Scientist: The target is a putative pterin-4-alpha-carbinolamine dehydratase from a Chitinivibrionales bacterium.

Target sequence: MSLAEKKCKPCEAGTPPLDEQQENELIEQLKGWHLNRQGKHKISKTFEFPGFLDAVRFVVELGHVAEAEGHHPDIHVYYNKVVVDLWTHKIGGLSENDFVMAAKADQINLAAARP

Starting minibinder: SKLEFERDGDNLFTVTFTIPYDGDESTITISLDPEDDEELAEEFKELFEELSGDMDFSEFLDALLDVVEKYEAANQ

Predicted complex (target, then binder):
């Protein structure tokens, strides 16, 4: 089962964040995501679109997925660019949910790019 | 959930929607620079200034779609 096919799972406040080996194994399954370990560990990717309309449509679709999964990214839209930041605020670091959501965001982008 | 309008410097219009998340918050931030597309930035600002600051996430997503559809209709 690919990351994109998985479901996000509820995360308890006492759950430890992923360790660096787990982070490395999961990031290897993604393309173009940057893992930032300066401070709270998070993953980020910038998506670029032909225009603002395409960027907003991506955000809305990702918003629906986030609602269905119960796990919400931080999203920053700059005209035709969308920066998606993922980390699990409740545990102050990365969980598998962050990588599941990253894979789902990539699937939305791939679907939009197909003729 | 609360829609907030803020200006990030003199040249940007920023709309921030905040999603409550177990004693913390996730955000969606949309920043438009009038220098990139003045008409679009003004349409976006006018639409969001007329909305209640008290909306849920579904309403925010609908508002985003409304902005996109309104702009597309006016410029297609």
């Amino acid at each position: 089962m690919s990351l994109a096919e998985k479901k996000c799972k509820p995360c308890e406040a006492g759950t430890p964040p992923l360790d660096e080996q787990q982070e490395n194994e999961l990031i290897e399954q993604l393309k173009g995501w940057h893992l930032n370990r300066q401070g709270k560990h998070k993953i980020s990717k910038t998506f670029e679109f032909p225009g603002f309309l395409d960027a907003v449509r991506f955000v809305v679709e990702l918003g629906h997925v986030a609602e269905a999964e119960g796990h919400h990214p931080d999203i920053h839209v700059y005209y035709n660019k969308v920066v998606v930041d993922l980390w699990t605020h409740k545990i102050g670091g990365l969980s598998e949910n962050d990588f599941v959501m990253a894979a789902k965001a990539d699937q939305i982008n791939l679907a939009a790019a197909r003729p | 959930s609360k829609l907030e309008f803020e200006r990030d410097g003199d040249n940007l219009f920023t709309v921030t929607f905040t999603i409550p998340y177990d004693g913390d918050e996730s955000t969606i931030t949309i920043s438009l620079d009038p220098e990139d597309d003045e008409e679009l930035a003004e349409e976006f600002k006018e639409l969001f200034e007329e909305l209640s600051g008290d909306m849920d996430f579904s309403e925010f997503l609908d508002a985003l779609l409304d902005v996109v559809e309104k702009y597309e209709a006016a410029n297609q």

Colleague: Every structure and outcome here is a computed prediction, with no laboratory measurement behind it.

Scientist: In the binder's second helix, L61 touches target G63 and H64, while E72 touches target L53 and forms a salt bridge with R57. Does L61P+E72N hurt or help binding?

Colleague: Neither, by prediction, so the starting design remains the current lead. P61 keeps both contacts and adds target V60, although proline usually strains a helix. N72 loses the salt bridge, which therefore seems dispensable.

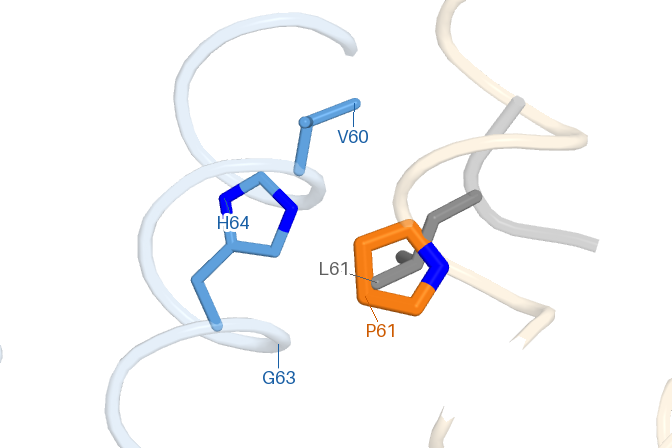
L61P beside target V60, G63 and H64, with the old side chain gray, the new one orange and target residues blue. Dashes in these pictures mark polar contacts in a single prediction; some don't hold up in repeat predictions, and the text doesn't count them.

Scientist: Binder I19, in strand two, rests on target H72, and E25, in strand three, has a backbone hydrogen bond with target H89. Does I19V+E25M make the binder less effective?

Colleague: No, it is predicted to be about equally effective. The smaller valine still reaches H72. M25 only grazes target D74 and H89, suggesting that the lost bond matters little.

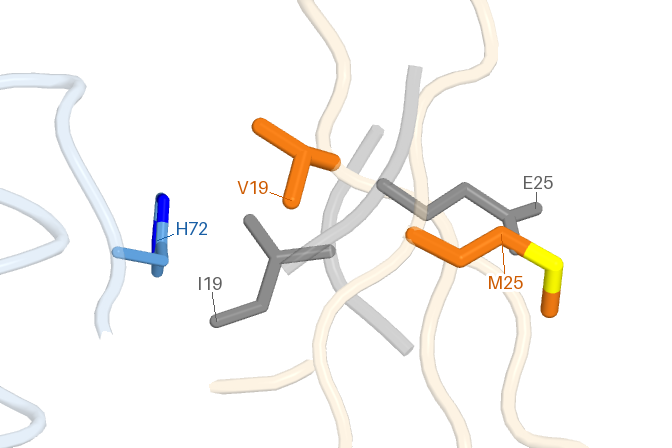
I19V+E25M near target H72, with the old binder laid onto the new pose.

Scientist: In helix two, binder F57 lies against target G63 and E67, and V68 against target L53 and V56. Does F57E+V68I help or hurt?

Colleague: Neither, in the prediction. E57 hydrogen-bonds to target H72 but sits near the like charge of E67, while the larger I68 also reaches target R57. Gains and losses may cancel.

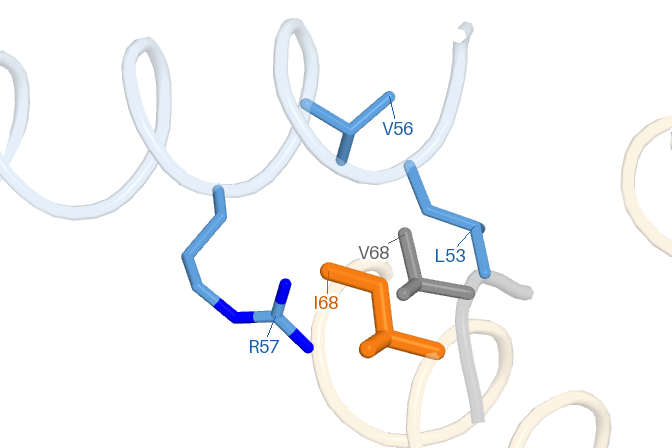
V68I beside target L53, V56 and R57.

Scientist: Along that helix, binder L65 touches target V60, and E72 meets target L53 and R57. Does L65Q+E72D raise, lower or preserve binding?

Colleague: It roughly preserves predicted binding. Q65 hardly reaches V60, and the shorter D72 keeps the salt bridge but leaves L53. Both hydrophobic contacts are probably secondary.

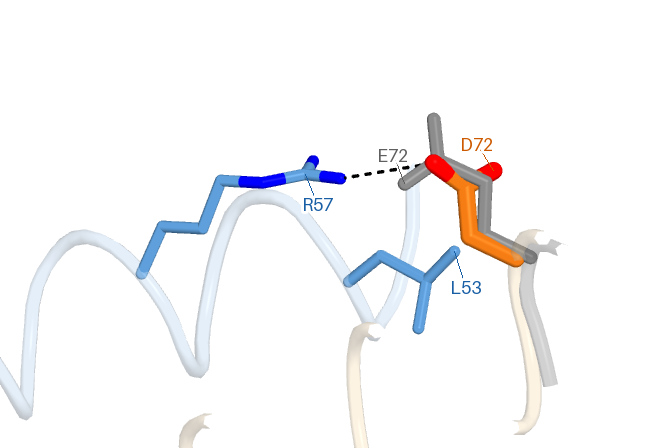
E72D beside target L53 and R57.

Scientist: Binder E25 has that backbone bond with target H89. Further along strand three, S31 pairs with target V77, backbone to backbone, and touches Y78. Is complex formation favoured or disfavoured by E25R+S31Y?

Colleague: Favoured, by prediction, and this variant becomes the current lead. Y31 keeps the same partners, while R25 only brushes H89. An aromatic ring may cover Y78 better than serine does, but neither mutation can be credited alone.

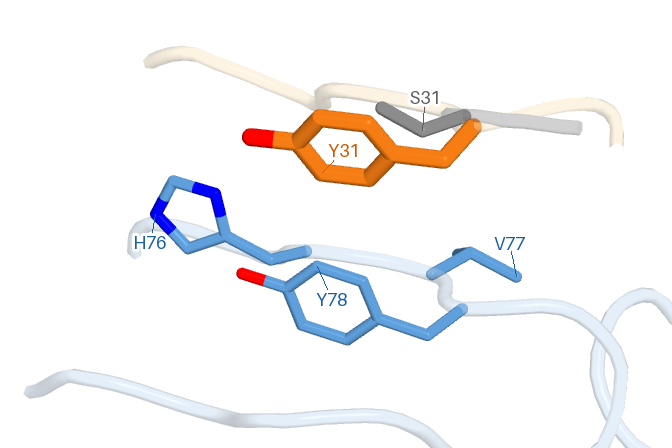
S31Y beside target H76, V77 and Y78.

Scientist: Binder I30, in strand three, nestles against target F52 and V77, while D62, in helix two, grazes target H64. Does I30Q+D62E damage binding?

Colleague: It does; predicted binding suffers badly. Q30 keeps V77 but loses F52, and E62 has no lasting contact. A polar amide on this hydrophobic patch is the likelier cause, since D62 offers little to lose.

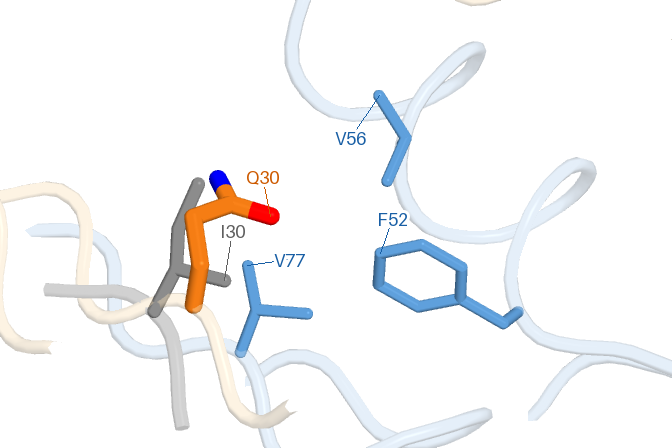
I30Q beside target F52, V56 and V77.

Scientist: Binder I19 touches target H72, and I28, in strand three, sits against target V59 and I75. Would I19V+I28S hurt or help?

Colleague: The prediction says it hurts greatly. V19 still meets H72, and S28 hydrogen-bonds to the backbone of target P73, but the pose shifts and binder T27 loses its backbone bonds with target D74 and I75. Since I19V is tolerated in the earlier variant, suspicion falls on I28S, which removes a hydrophobic anchor.

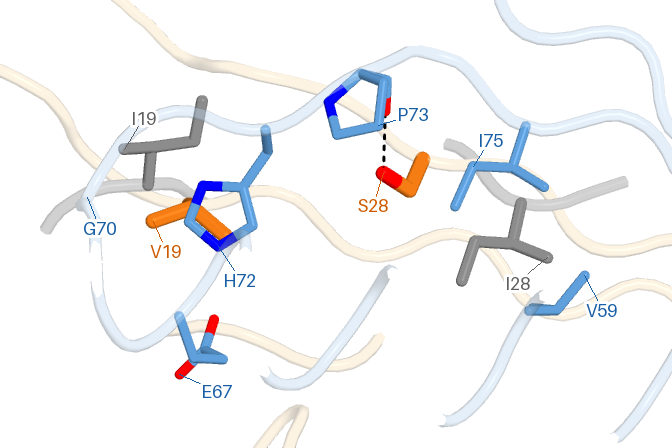
I19V+I28S with target V59, E67, G70, H72, P73 and I75.

Scientist: In the current lead, binder S26 hydrogen-bonds to target D74 and the backbone of P73, while Y31 meets target V77 and Y78. Does S26P+Y31N leave the binder less effective?

Colleague: Yes, it is predicted to be less effective. P26 touches target H72 but cannot donate hydrogen bonds. N31 keeps both partners and adds a bond to the V77 backbone. Proline in the strand, loss of the aromatic ring, or both could be responsible.

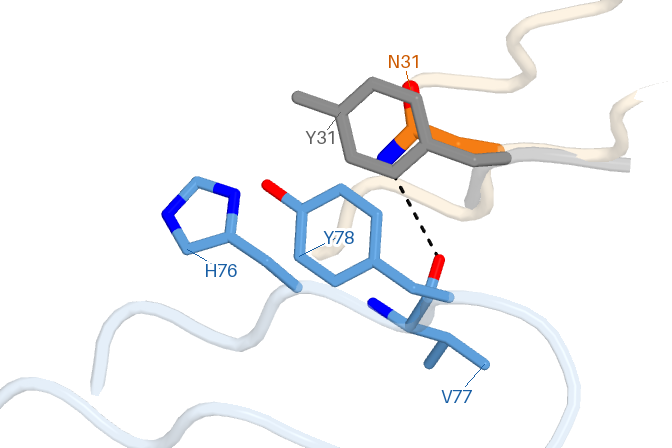
Y31N beside target H76, V77 and Y78.

Scientist: In helix two, binder D62 skims target H64, and L64 lies against target V56 and V60. Does D62R+L64F help or hurt?

Colleague: It hurts predicted binding. R62 finds no steady partner, and F64 trades V60 for target V59. Binder I30 and L32 both lose target F52, so the bulky ring may disturb the neighbouring hydrophobic fit.

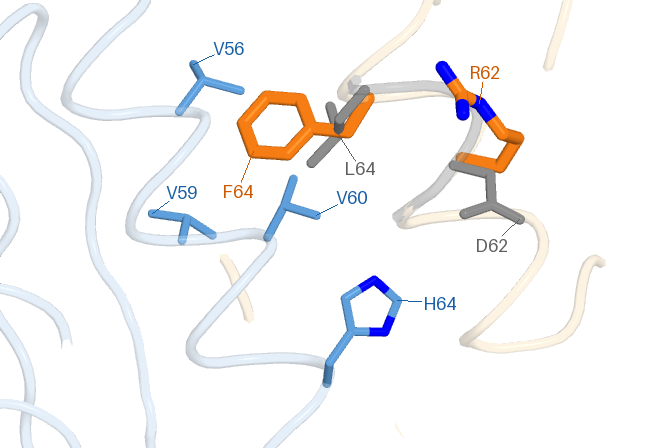
D62R+L64F with target V56, V59, V60 and H64.

Scientist: Binder I19 rests on target H72, while loop residue Y21 has no stable contact in the current lead. Will I19E+Y21K raise, lower or preserve binding?

Colleague: It raises predicted binding, so both mutations carry forward into the current lead. E19 hydrogen-bonds to H72, K21 stays unengaged, and binder D22 regains a salt bridge with target K90. Polar partners may suit this edge of the site, though the two mutations' shares are unclear.

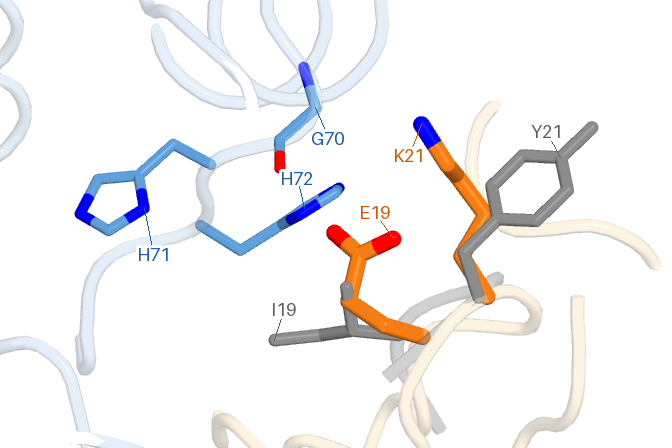
I19E+Y21K near target G70, H71 and H72.

Scientist: Binder Y31 meets target V77 and Y78, and L61 now contacts target V60, G63 and H64. Does Y31F+L61P favour or disfavour the complex?

Colleague: It strongly disfavours it in the prediction. F31 keeps its partners, while P61 touches target V59 and V60 but loses G63 and H64. Helix strain is plausible, yet L61P is tolerated alongside E72N in the starting design. The different background or the missing tyrosine hydroxyl may matter; the contacts don't settle it.

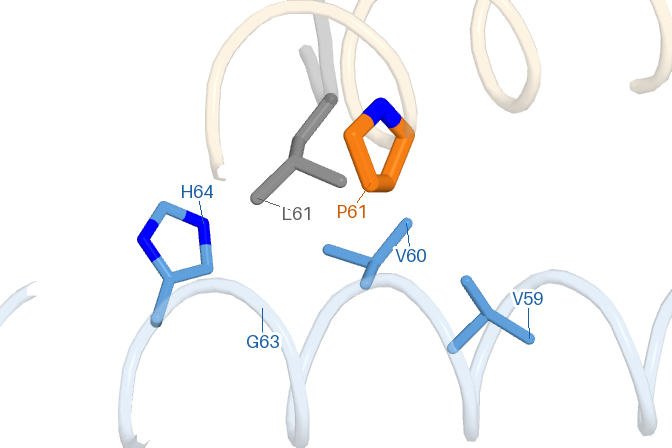
L61P with target V59, V60, G63 and H64.

Scientist: Binder L32, in the loop after strand three, touches target F52, and L61 spans target V60, G63 and H64. Is L32V+L61F damaging?

Colleague: It is; modelled binding suffers. The shorter V32 loses F52 and only grazes target Y79, F61 loses H64, and binder I30 also comes away from F52. Leaving that aromatic ring less covered is a likely cost.

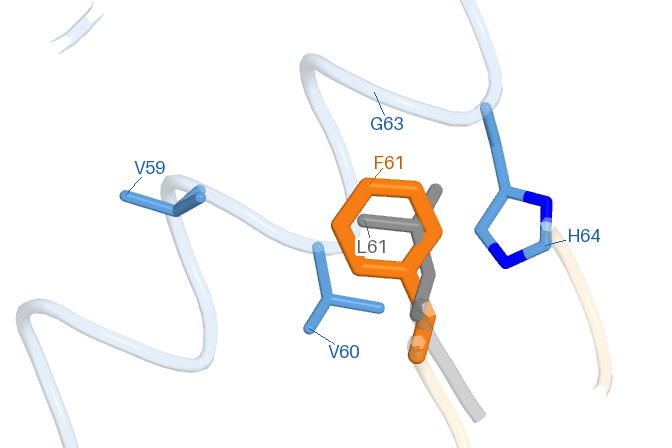
L61F with target V59, V60, G63 and H64.

Scientist: Binder E19 hydrogen-bonds to target H72, and T27, in strand three, makes backbone bonds with target D74 and I75. Does E19Q+T27V hurt or help?

Colleague: Neither, by prediction, and the current lead stays. Q19 loses the H72 bond, so that bond seems inessential. V27 keeps both backbone bonds and leans on D74, probably because valine, branched like threonine, suits a strand.

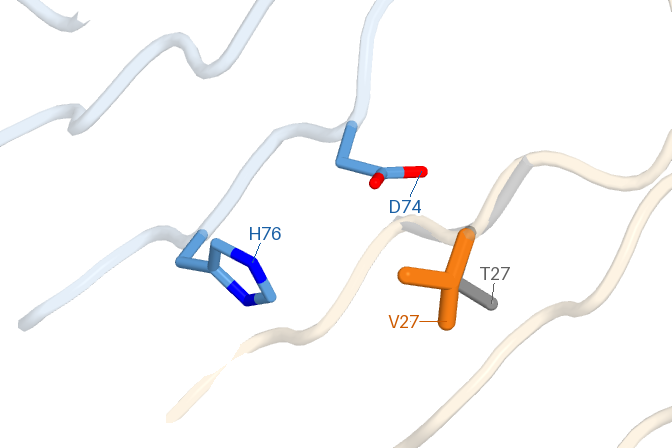
T27V beside target D74 and H76.

Scientist: Binder S26 now rests against target H72, beside T27 and its bonds to target D74 and I75. Does S26L+T27D make the binder less effective?

Colleague: Yes, far less effective in the prediction. L26 touches target H72 and P73. D27 keeps the backbone bonds but brings a negative charge close to D74. Repulsion is a likely explanation, though the bulkier leucine may contribute.

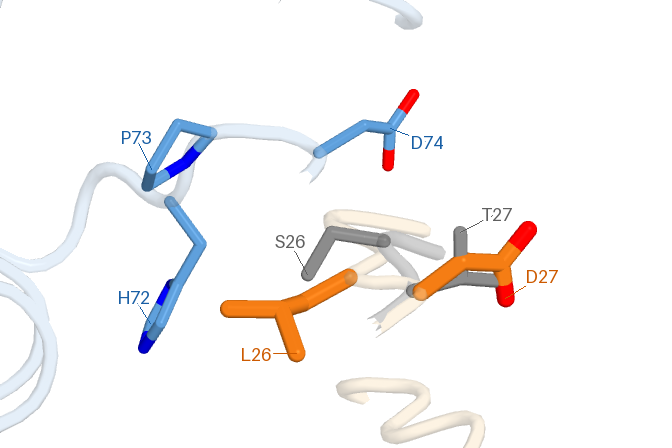
S26L+T27D beside target H72, P73 and D74.

Scientist: Binder I28 sits against target V59 and I75, and F57 against target G63, E67 and H72. Does I28W+F57S help or hurt?

Colleague: It is predicted to hurt. W28 keeps its partners, adds target G63 and hydrogen-bonds to the P73 backbone. S57 retains only E67, now with a hydrogen bond. Binder L64 loses target V56, so tryptophan may crowd the interface. Losing the ring at 57 is less clearly costly, given the tolerated F57E variant.

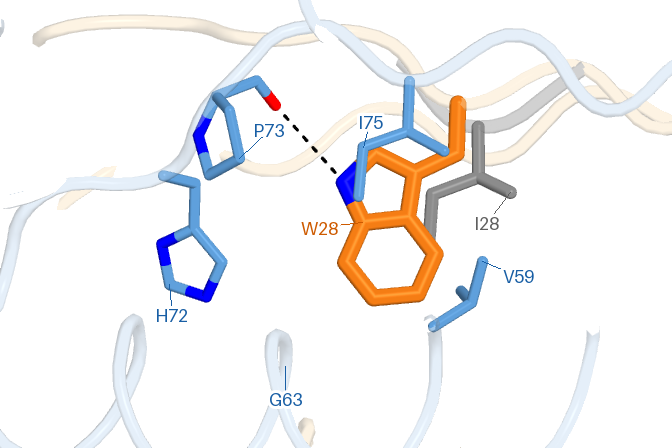
I28W with target V59, G63, H72, P73 and I75.

Scientist: Back to binder S26, against target H72, and T27, bonded to target D74 and I75. Does S26K+T27M raise, lower or preserve binding?

Colleague: Predicted binding is about preserved, leaving the current lead unchanged. K26 keeps H72 and forms a salt bridge with target E67. M27 rests on D74 and keeps only the I75 backbone pairing. Both positions apparently accept longer side chains, which points to charge as the trouble with T27D.

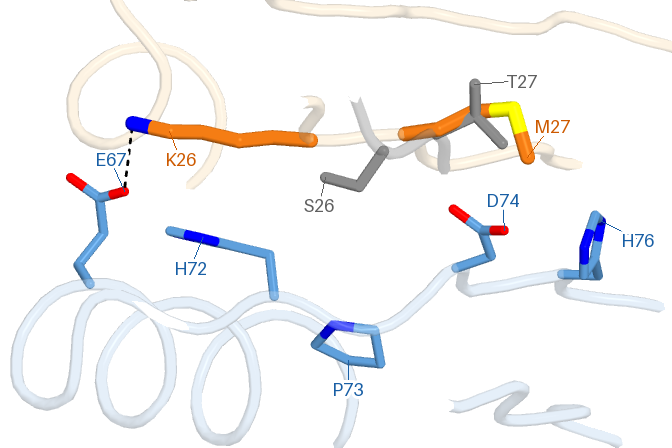
S26K+T27M with target E67, H72, P73, D74 and H76.

Scientist: Binder loop residue D36 has no steady contact in the current lead, and F57 meets target G63, E67 and H72. Is complex formation favoured or disfavoured by D36I+F57Y?

Colleague: It is predicted to be favoured, and this variant becomes the current lead. I36 settles against target F52 and Y79, while Y57 keeps the same partners. Replacing an idle charge with a hydrophobic group beside two aromatic rings plausibly helps, though tyrosine may share the credit.

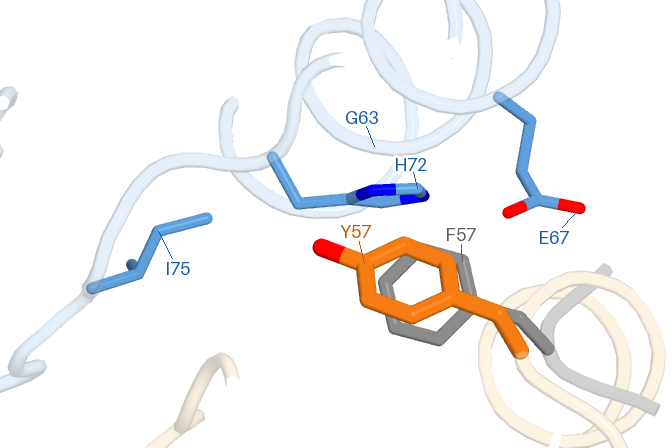
F57Y with target G63, E67, H72 and I75.

Scientist: Binder S26 touches target H72, and L64 touches target V60. Does S26A+L64A damage binding?

Colleague: It does; computed binding suffers. A26 still reaches H72, but A64 loses steady contact with the target. Alanine probably leaves a gap. With the L64F variant also faring worse, leucine looks well sized here.

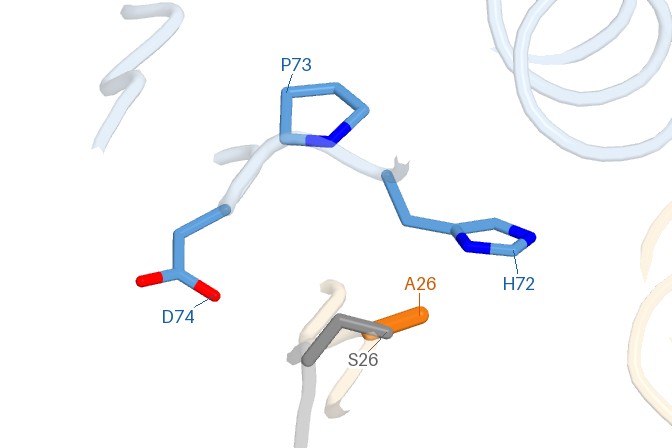
S26A beside target H72, P73 and D74.

Scientist: Which design comes out best overall?

Colleague: The one carrying I19E+Y21K+E25R+S31Y+D36I+F57Y. It is predicted to bind far better than the start, and its interface is modelled with confidence.

Final sequence: SKLEFERDGDNLFTVTFTEPKDGDRSTITIYLDPEIDEELAEEFKELFEELSGDMDYSEFLDALLDVVEKYEAANQ

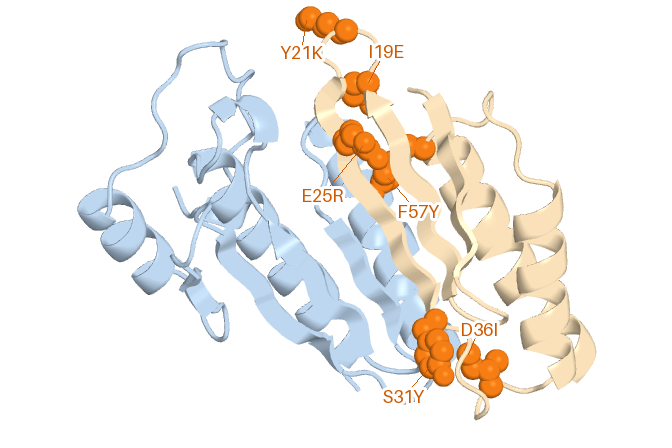
The final complex, with the target pale blue, the binder pale orange and side chains that differ from the start as orange spheres.

Scientist: So what does this target want from a binder?

Colleague: The predictions favour a binder strand whose residues 27, 29 and 31 pair with the target backbone from D74 to V77, supported by hydrophobic side chains. Binder I28 covers target V59 and I75, while I30, L32 and I36 gather around target F52. On the binder's helix, leucines at 61 and 64 fit against target V60. Tyrosines at binder 31 and 57 and polar residues at 19 and 21 belong to improved variants, though none is tested alone.

The predictions argue against polar residues at binder 28 or 30, shrinking L32, much larger or smaller side chains at 28 or 64, and a negative charge at 27 beside target D74. Proline at 26 or 61 looks risky. Binder 25, 65 and 72 appear more forgiving, and an added hydrogen bond does not seem to make up for a poorer hydrophobic fit.